User: The target is the transcriptional regulator CtsR from Streptococcus sp. DD12.

Target sequence: MKNTSDSIEAYIKQLIAQTGFAEIQRSRLADDFSVVPSQINYVLKTRFNANQGYLVESKRGGGGYIRIVRVEYSDQHQLVQEVLESIGQQISQTVFMDIIQLLYERQVLTQREGTILLAATTDDILGENAASLRANMLREILQRIDRKG

Starting minibinder: DDVEIVRVEVHDVGDGRVRITVAEAEDGALFGDAFYRRDDSEEELYVLSAFLEPGEDEIELEIFDDEDVSDEVLEEIKDLARRAFRRELEAQRQ

The two are predicted to dock like this:
Amino acid sequence: MKNTSDSIEAYIKQLIAQTGFAEIQRSRLADDFSVVPSQINYVLKTRFNANQGYLVESKRGGGGYIRIVRVEYSDQHQLVQEVLESIGQQISQTVFMDIIQLLYERQVLTQREGTILLAATTDDILGENAASLRANMLREILQRIDRKG
Amino acid sequence: DDVEIVRVEVHDVGDGRVRITVAEAEDGALFGDAFYRRDDSEEELYVLSAFLEPGEDEIELEIFDDEDVSDEVLEEIKDLARRAFRRELEAQRQ
Repeated sequence: MKNTSDSIEAYIKQLIAQTGFAEIQRSRLADDFSVVPSQINYVLKTRFNANQGYLVESKRGGGGYIRIVRVEYSDQHQLVQEVLESIGQQISQTVFMDIIQLLYERQVLTQREGTILLAATTDDILGENAASLRANMLREILQRIDRKG
Repeated sequence: DDVEIVRVEVHDVGDGRVRITVAEAEDGALFGDAFYRRDDSEEELYVLSAFLEPGEDEIELEIFDDEDVSDEVLEEIKDLARRAFRRELEAQRQ
């Protein structure tokens, strides 16, 4: 069953698919879906971030106008470097999943590699220090994958 | 997956009034919105949004100001929004 966030995400993705970008007035979109603007902001933060290959540009002016475009990367090395620069000392399970998906979509990882990494790094498996362990593991893996040879 | 409003504050600022809402997402993140209405207008202006990740202490602000909101009013609204987040966090610890 789709939730409100899934419906909003699907709508925005449909706009991007049709024209290459989405321009949205947050207050109007919130009205259309009968939600508060914070619900739109939640969707943007969780479903349309740089780790998922999107750039959200804010415009000055009333109504919270934004422009969402897909980010184009020039090669795998550059993407790997950008991910390494973006991760902090702790990564939540949700953010880790998003990063793995991006790496799969950009052919840094195979589907099998991504599935194995996701299965091995859940909160249940890693325990109390999961967020820091995921960050450390991801850094080591990306650095080794980025090496030739 | 929905957010829930957990705090609403109203403050007099300059020649108008700001309404600040704080919402909490399922993962504990806080989202804020500020709406400003001048005393001589019926229009509520959406002037900023605020965001705080769970477990972090830096509040991110995104500004949507327009010509009808002076810089002085906007700075006060920014401060009020940050304080509303901190008040909500303090209330949740009780």

Advisor: Every structure and binding outcome discussed here is computed, not measured.

User: What do D1E and E60D do to the starting binder?

Advisor: Computed binding stays about level, so the starting design remains the reference. Binder D1, in a loop, grazes target Q39, and E1 only brushes target N3 and Q39. On the fifth strand, binder E60 forms a salt bridge with target K45 that the shorter D60 loses, which suggests this bridge is dispensable.

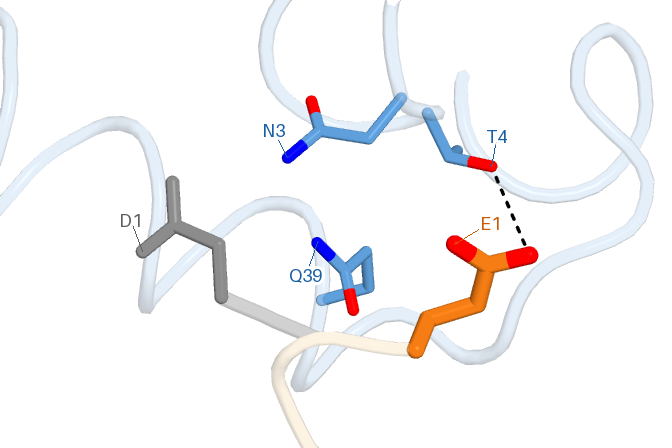
D1E near target N3, T4 and Q39, with the old binder laid onto the new pose, the old side chain gray, the new one orange and target residues blue. These views use one predicted model apiece and draw its polar contacts as dashes; some don't hold up in repeat predictions, and the text doesn't count them.

User: How does D33E fare, on the binder's third strand?

Advisor: It is predicted to make little difference, and the reference stands. Both side chains rest against target P37 and hydrogen-bond to target S38, including its backbone. The longer E33 also bonds to target N41, and binder F64 gains a backbone bond with target G61. However, binder F35 leaves target P37 and binder D65 loses its salt bridge with target R60, so gains and losses may cancel.

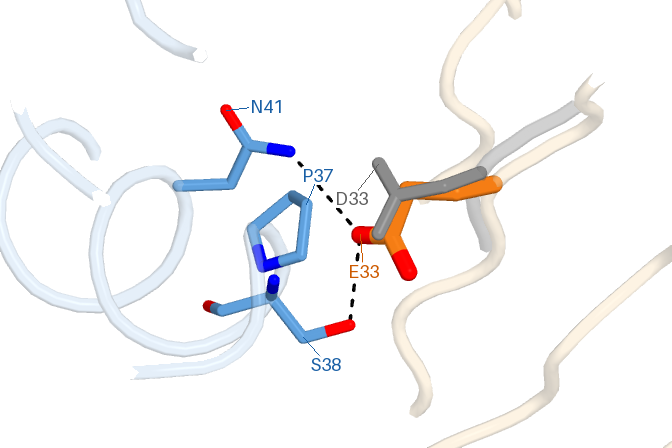
D33E with target P37, S38 and N41.

User: What about V3L, in the binder's opening loop?

Advisor: This change is predicted to improve binding and enters the reference. Like valine, leucine sits against target S38, Q39 and Y42 while its backbone bonds to Q39. Elsewhere, binder D2 gains a hydrogen bond to the backbone of target S5, and binder G32 and D33 add contacts with target S38, though binder D65 loses its bridge to target R60. Leucine may fill the same patch more fully and seat its neighbors better.

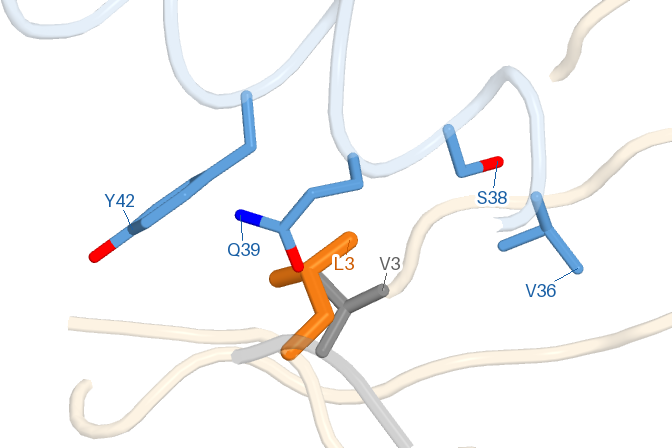
V3L among target V36, S38, Q39 and Y42.

User: And L3Y at the same position?

Advisor: Computed binding goes down sharply, so L3 stays. Where leucine fits against target S38, Q39 and Y42, the tyrosine variant cannot be placed reliably at all. The ring may be too bulky, but there are no dependable contacts to confirm that.

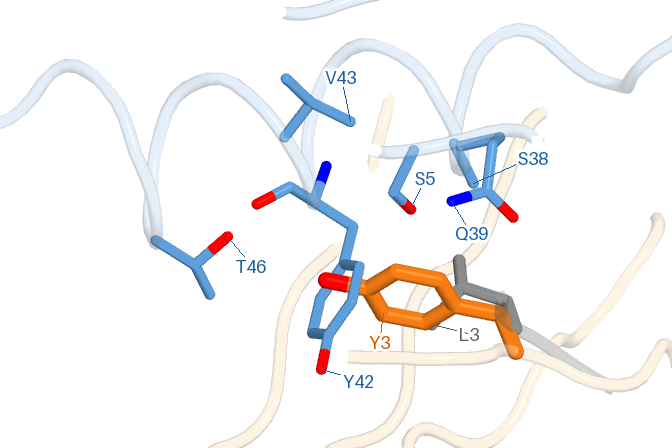
L3Y laid onto the earlier design's pose, with target S5, S38, Q39, Y42, V43 and T46.

User: What happens with S49A and E62G together?

Advisor: The pair is predicted to weaken binding and is dropped. On the fourth strand, binder S49 skims target R26 and N41, and A49 skims only N41. On the fifth, binder E62 has a salt bridge with target R26 and a hydrogen bond to target S58, both of which vanish with glycine. Binder Y46 also leaves target G63. Losing the glutamate is a plausible cause, although this trial does not separate the changes.

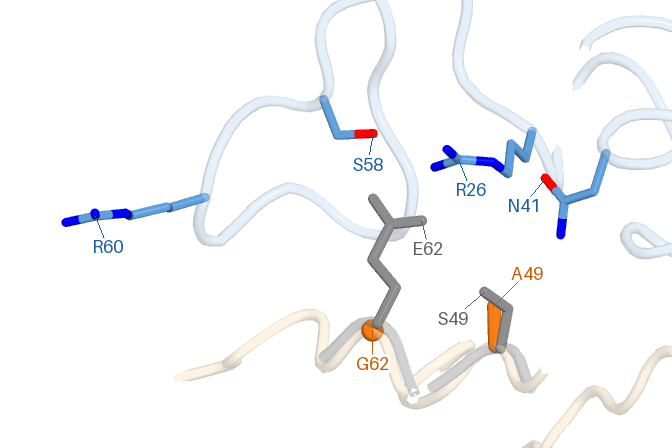
E62G and S49A with target R26, N41, S58 and R60.

User: How does L3E compare with the reference?

Advisor: It is far inferior by the score, and leucine is retained. Glutamate gives up leucine's packing against target S38 and Y42, instead touching target V35 and Q39 and bonding to the backbone of V36. The binder shifts, with its D1 and D2 losing bonds to target S5 and its A25 leaving target Y42. A charged group seems poorly suited to the patch that leucine covers.

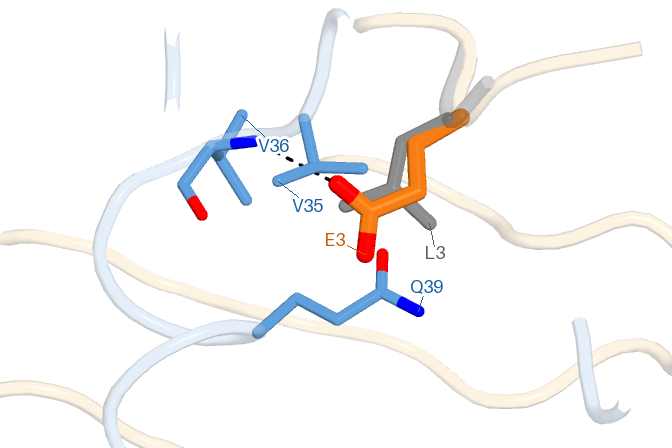
L3E with target V35, V36 and Q39, the old binder laid onto the new pose.

User: What comes of combining D1L and F64Y?

Advisor: The combination is computed to be unfavorable, so neither is kept. The backbone of binder D1 bonds to target S5, whereas L1 has no lasting contact. In the loop after the fifth strand, Y64 keeps phenylalanine's packing against target R26 and G64 and adds hydrogen bonds to R26 and, backbone to backbone, G61. Binder Y46 loses target S27. Added hydrogen bonds evidently guarantee no gain, and either change could be responsible.

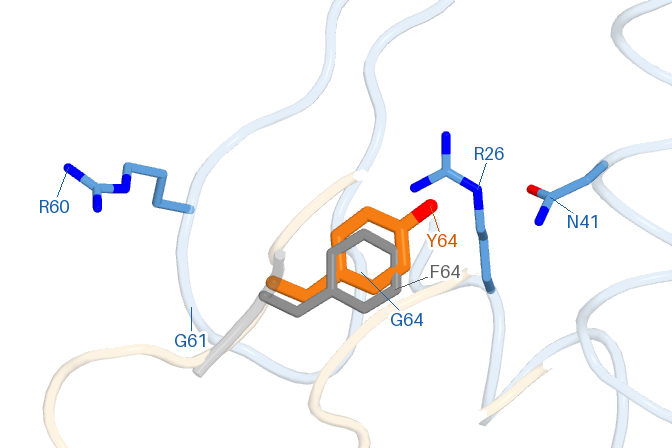
F64Y with target R26, N41, R60, G61 and G64.

User: What does T21I do, on the second strand?

Advisor: Computed binding goes up, and I21 joins L3 in the reference. Threonine hardly reaches target V36, while isoleucine packs against it. Trading a hydroxyl for a larger hydrocarbon group probably gives this valine a better nonpolar partner, while preserving the branched shape that suits a strand.

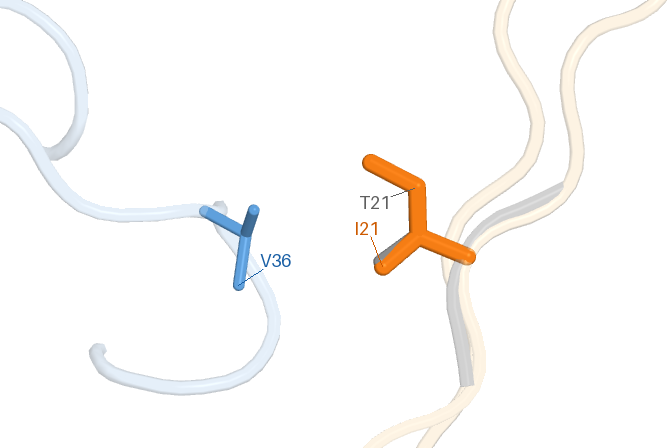
T21I beside target V36.

User: And D33Y with F64L?

Advisor: Together they are predicted to impair binding severely, leaving the reference as it is. Binder D33 normally lies against target P37 and S38 and hydrogen-bonds to S38, while binder F64 rests on target R26 and G64. The variant has no trustworthy placement. A large ring might disrupt the aspartate's close polar fit, but its effect cannot be separated from that of F64L.

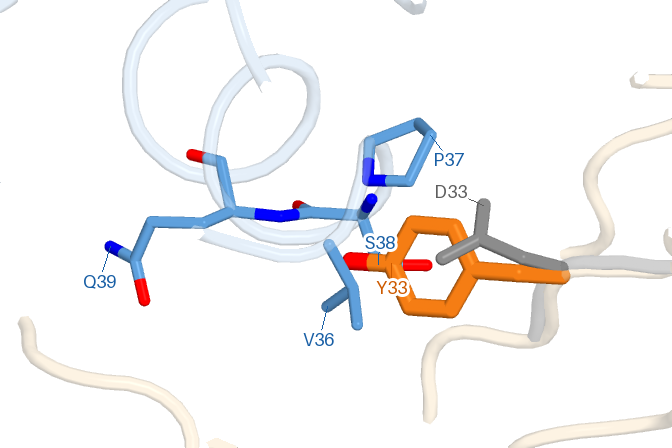
D33Y laid onto the earlier design's pose, with target V36, P37, S38 and Q39.

User: What is the result of D1V alone?

Advisor: It is predicted to weaken binding, so D1 stays. Valine preserves the backbone bond to target S5 but cannot make the salt bridge that D1 has with target R47 in this reference. Binder Y46 also loses target G63, and binder S49 its bond to target N41. This end of the chain may prefer a polar side chain.

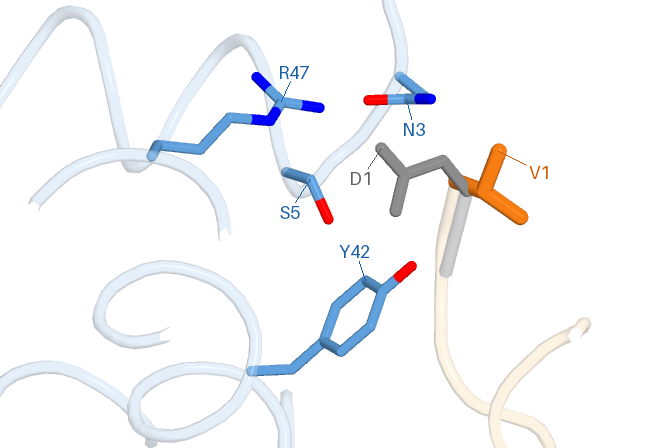
D1V with target N3, S5, Y42 and R47.

User: How does I21N turn out?

Advisor: Computed binding goes down, and isoleucine is kept. Its packing against target V36 dwindles to a glancing touch with asparagine. Both polar residues seen here, threonine and asparagine, trail isoleucine, which supports the idea that nonpolar contact matters at this spot.

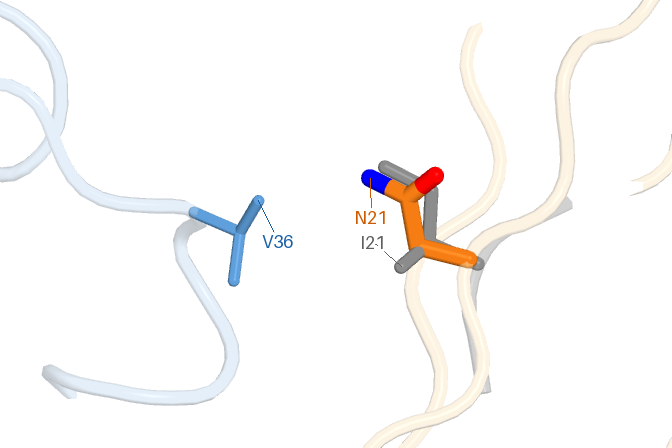
I21N beside target V36.

User: What about A25K, further along that strand?

Advisor: The change is computed to be strongly unfavorable and is not carried forward. Lysine touches target Y42 as alanine does, but binder L3 loses Y42 and binder F31 loses target N41 and K45. New contacts from binder D1, I5 and Y46 to target Q39, V36 and R26, respectively, do not compensate. The long, charged side chain probably unsettles the packing around target Y42.

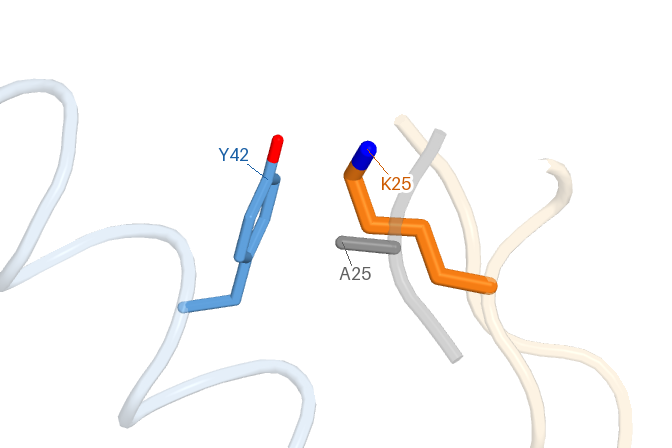
A25K beside target Y42.

User: What follows from V8T and F64V together?

Advisor: This pair is predicted to strengthen binding, and both enter the reference. Binder position 8, on the first strand, has no persistent target contact with either residue. V64 trades phenylalanine's packing against target R26 and G64 for a backbone-to-backbone bond with target G61. Binder D2 and I63 gain packing against target T4 and R60, respectively, and binder Y46 bonds to target N41 while leaving G63. A smaller residue may let the loop settle differently, but neither change can be credited alone.

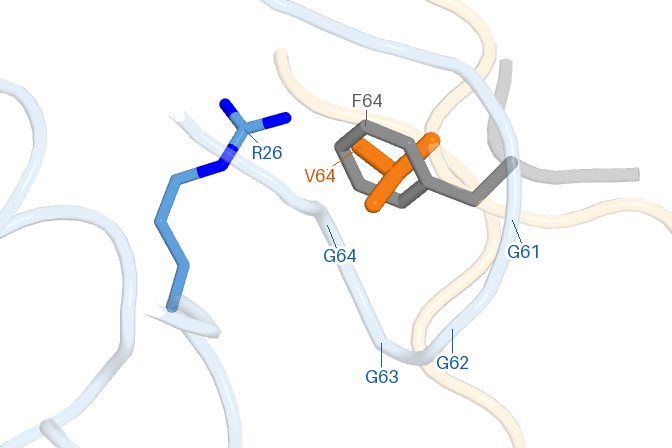
F64V with target R26, G61, G62, G63 and G64.

User: How does A23P fare, on the second strand?

Advisor: It is inferior by the score, so alanine remains. A23 makes no stable target contact, and proline only grazes target S38, so the contacts do not explain the result. Proline lacks a backbone amide hydrogen and may disturb the strand's pairing.

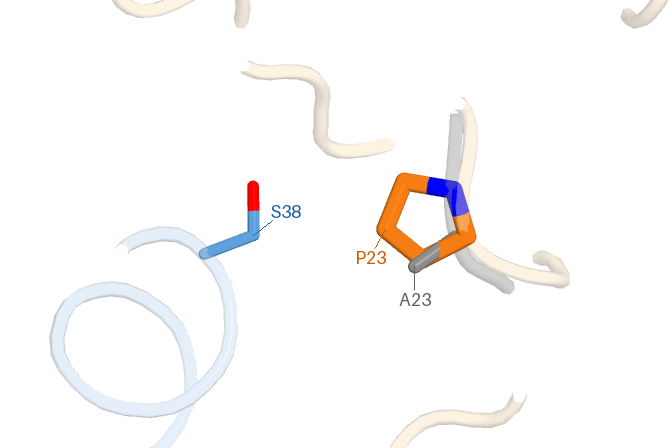
A23P near target S38.

User: And D1S?

Advisor: Predicted binding is essentially unchanged, and the reference keeps D1. Serine retains the backbone bond to target S5 and adds a hydrogen bond to target Y42. Set beside the valine result, this suggests that polarity matters more here than negative charge.

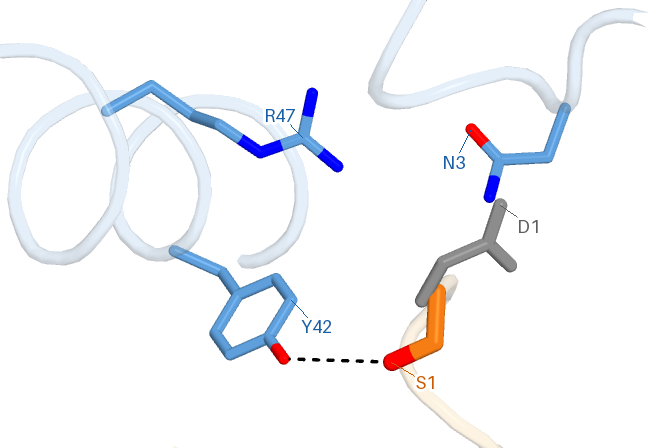
D1S with target N3, Y42 and R47.

User: Which design is best overall, and what does this target want from a binder?

Advisor: The best carries V3L, V8T, T21I and F64V. It is far superior to the start by the score, and its interface is confidently predicted.

Final sequence: DDLEIVRTEVHDVGDGRVRIIVAEAEDGALFGDAFYRRDDSEEELYVLSAFLEPGEDEIELEIVDDEDVSDEVLEEIKDLARRAFRRELEAQRQ

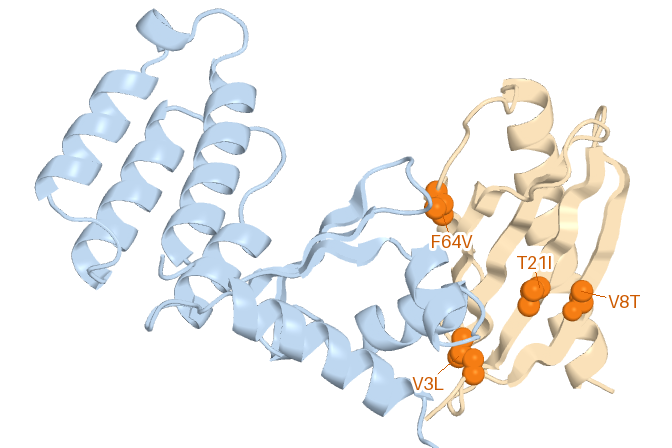
The whole final complex, with the target pale blue, the binder pale orange and side chains that differ from the start as orange spheres.

The predictions favor a largely nonpolar surface over the target's stretch from V36 to K45. That means leucine at binder position 3 against target S38, Q39 and Y42, isoleucine at 21 against target V36, and a small alanine at 25 beside target Y42. The binder's aromatic F31, F35, Y46 and F51 cover more of this stretch, although no trial changes them.

Polar contacts complete the modelled interface. Binder D33 bonds to target S38, with glutamate doing about as well, and binder E62 pairs with target R26 and S58. Binder D1 and D2 hold target S5, and position 1 appears to prefer a polar residue. Binder residues 63 to 66 meet the target's loop from R60 to G63, with valine at 64 favored in company with V8T.

The predictions argue against tyrosine or glutamate at binder position 3, lysine at 25, threonine or asparagine at 21, proline at 23 and valine at 1. Tyrosine at 33 and glycine at 62 also look risky, though each appears only alongside another change.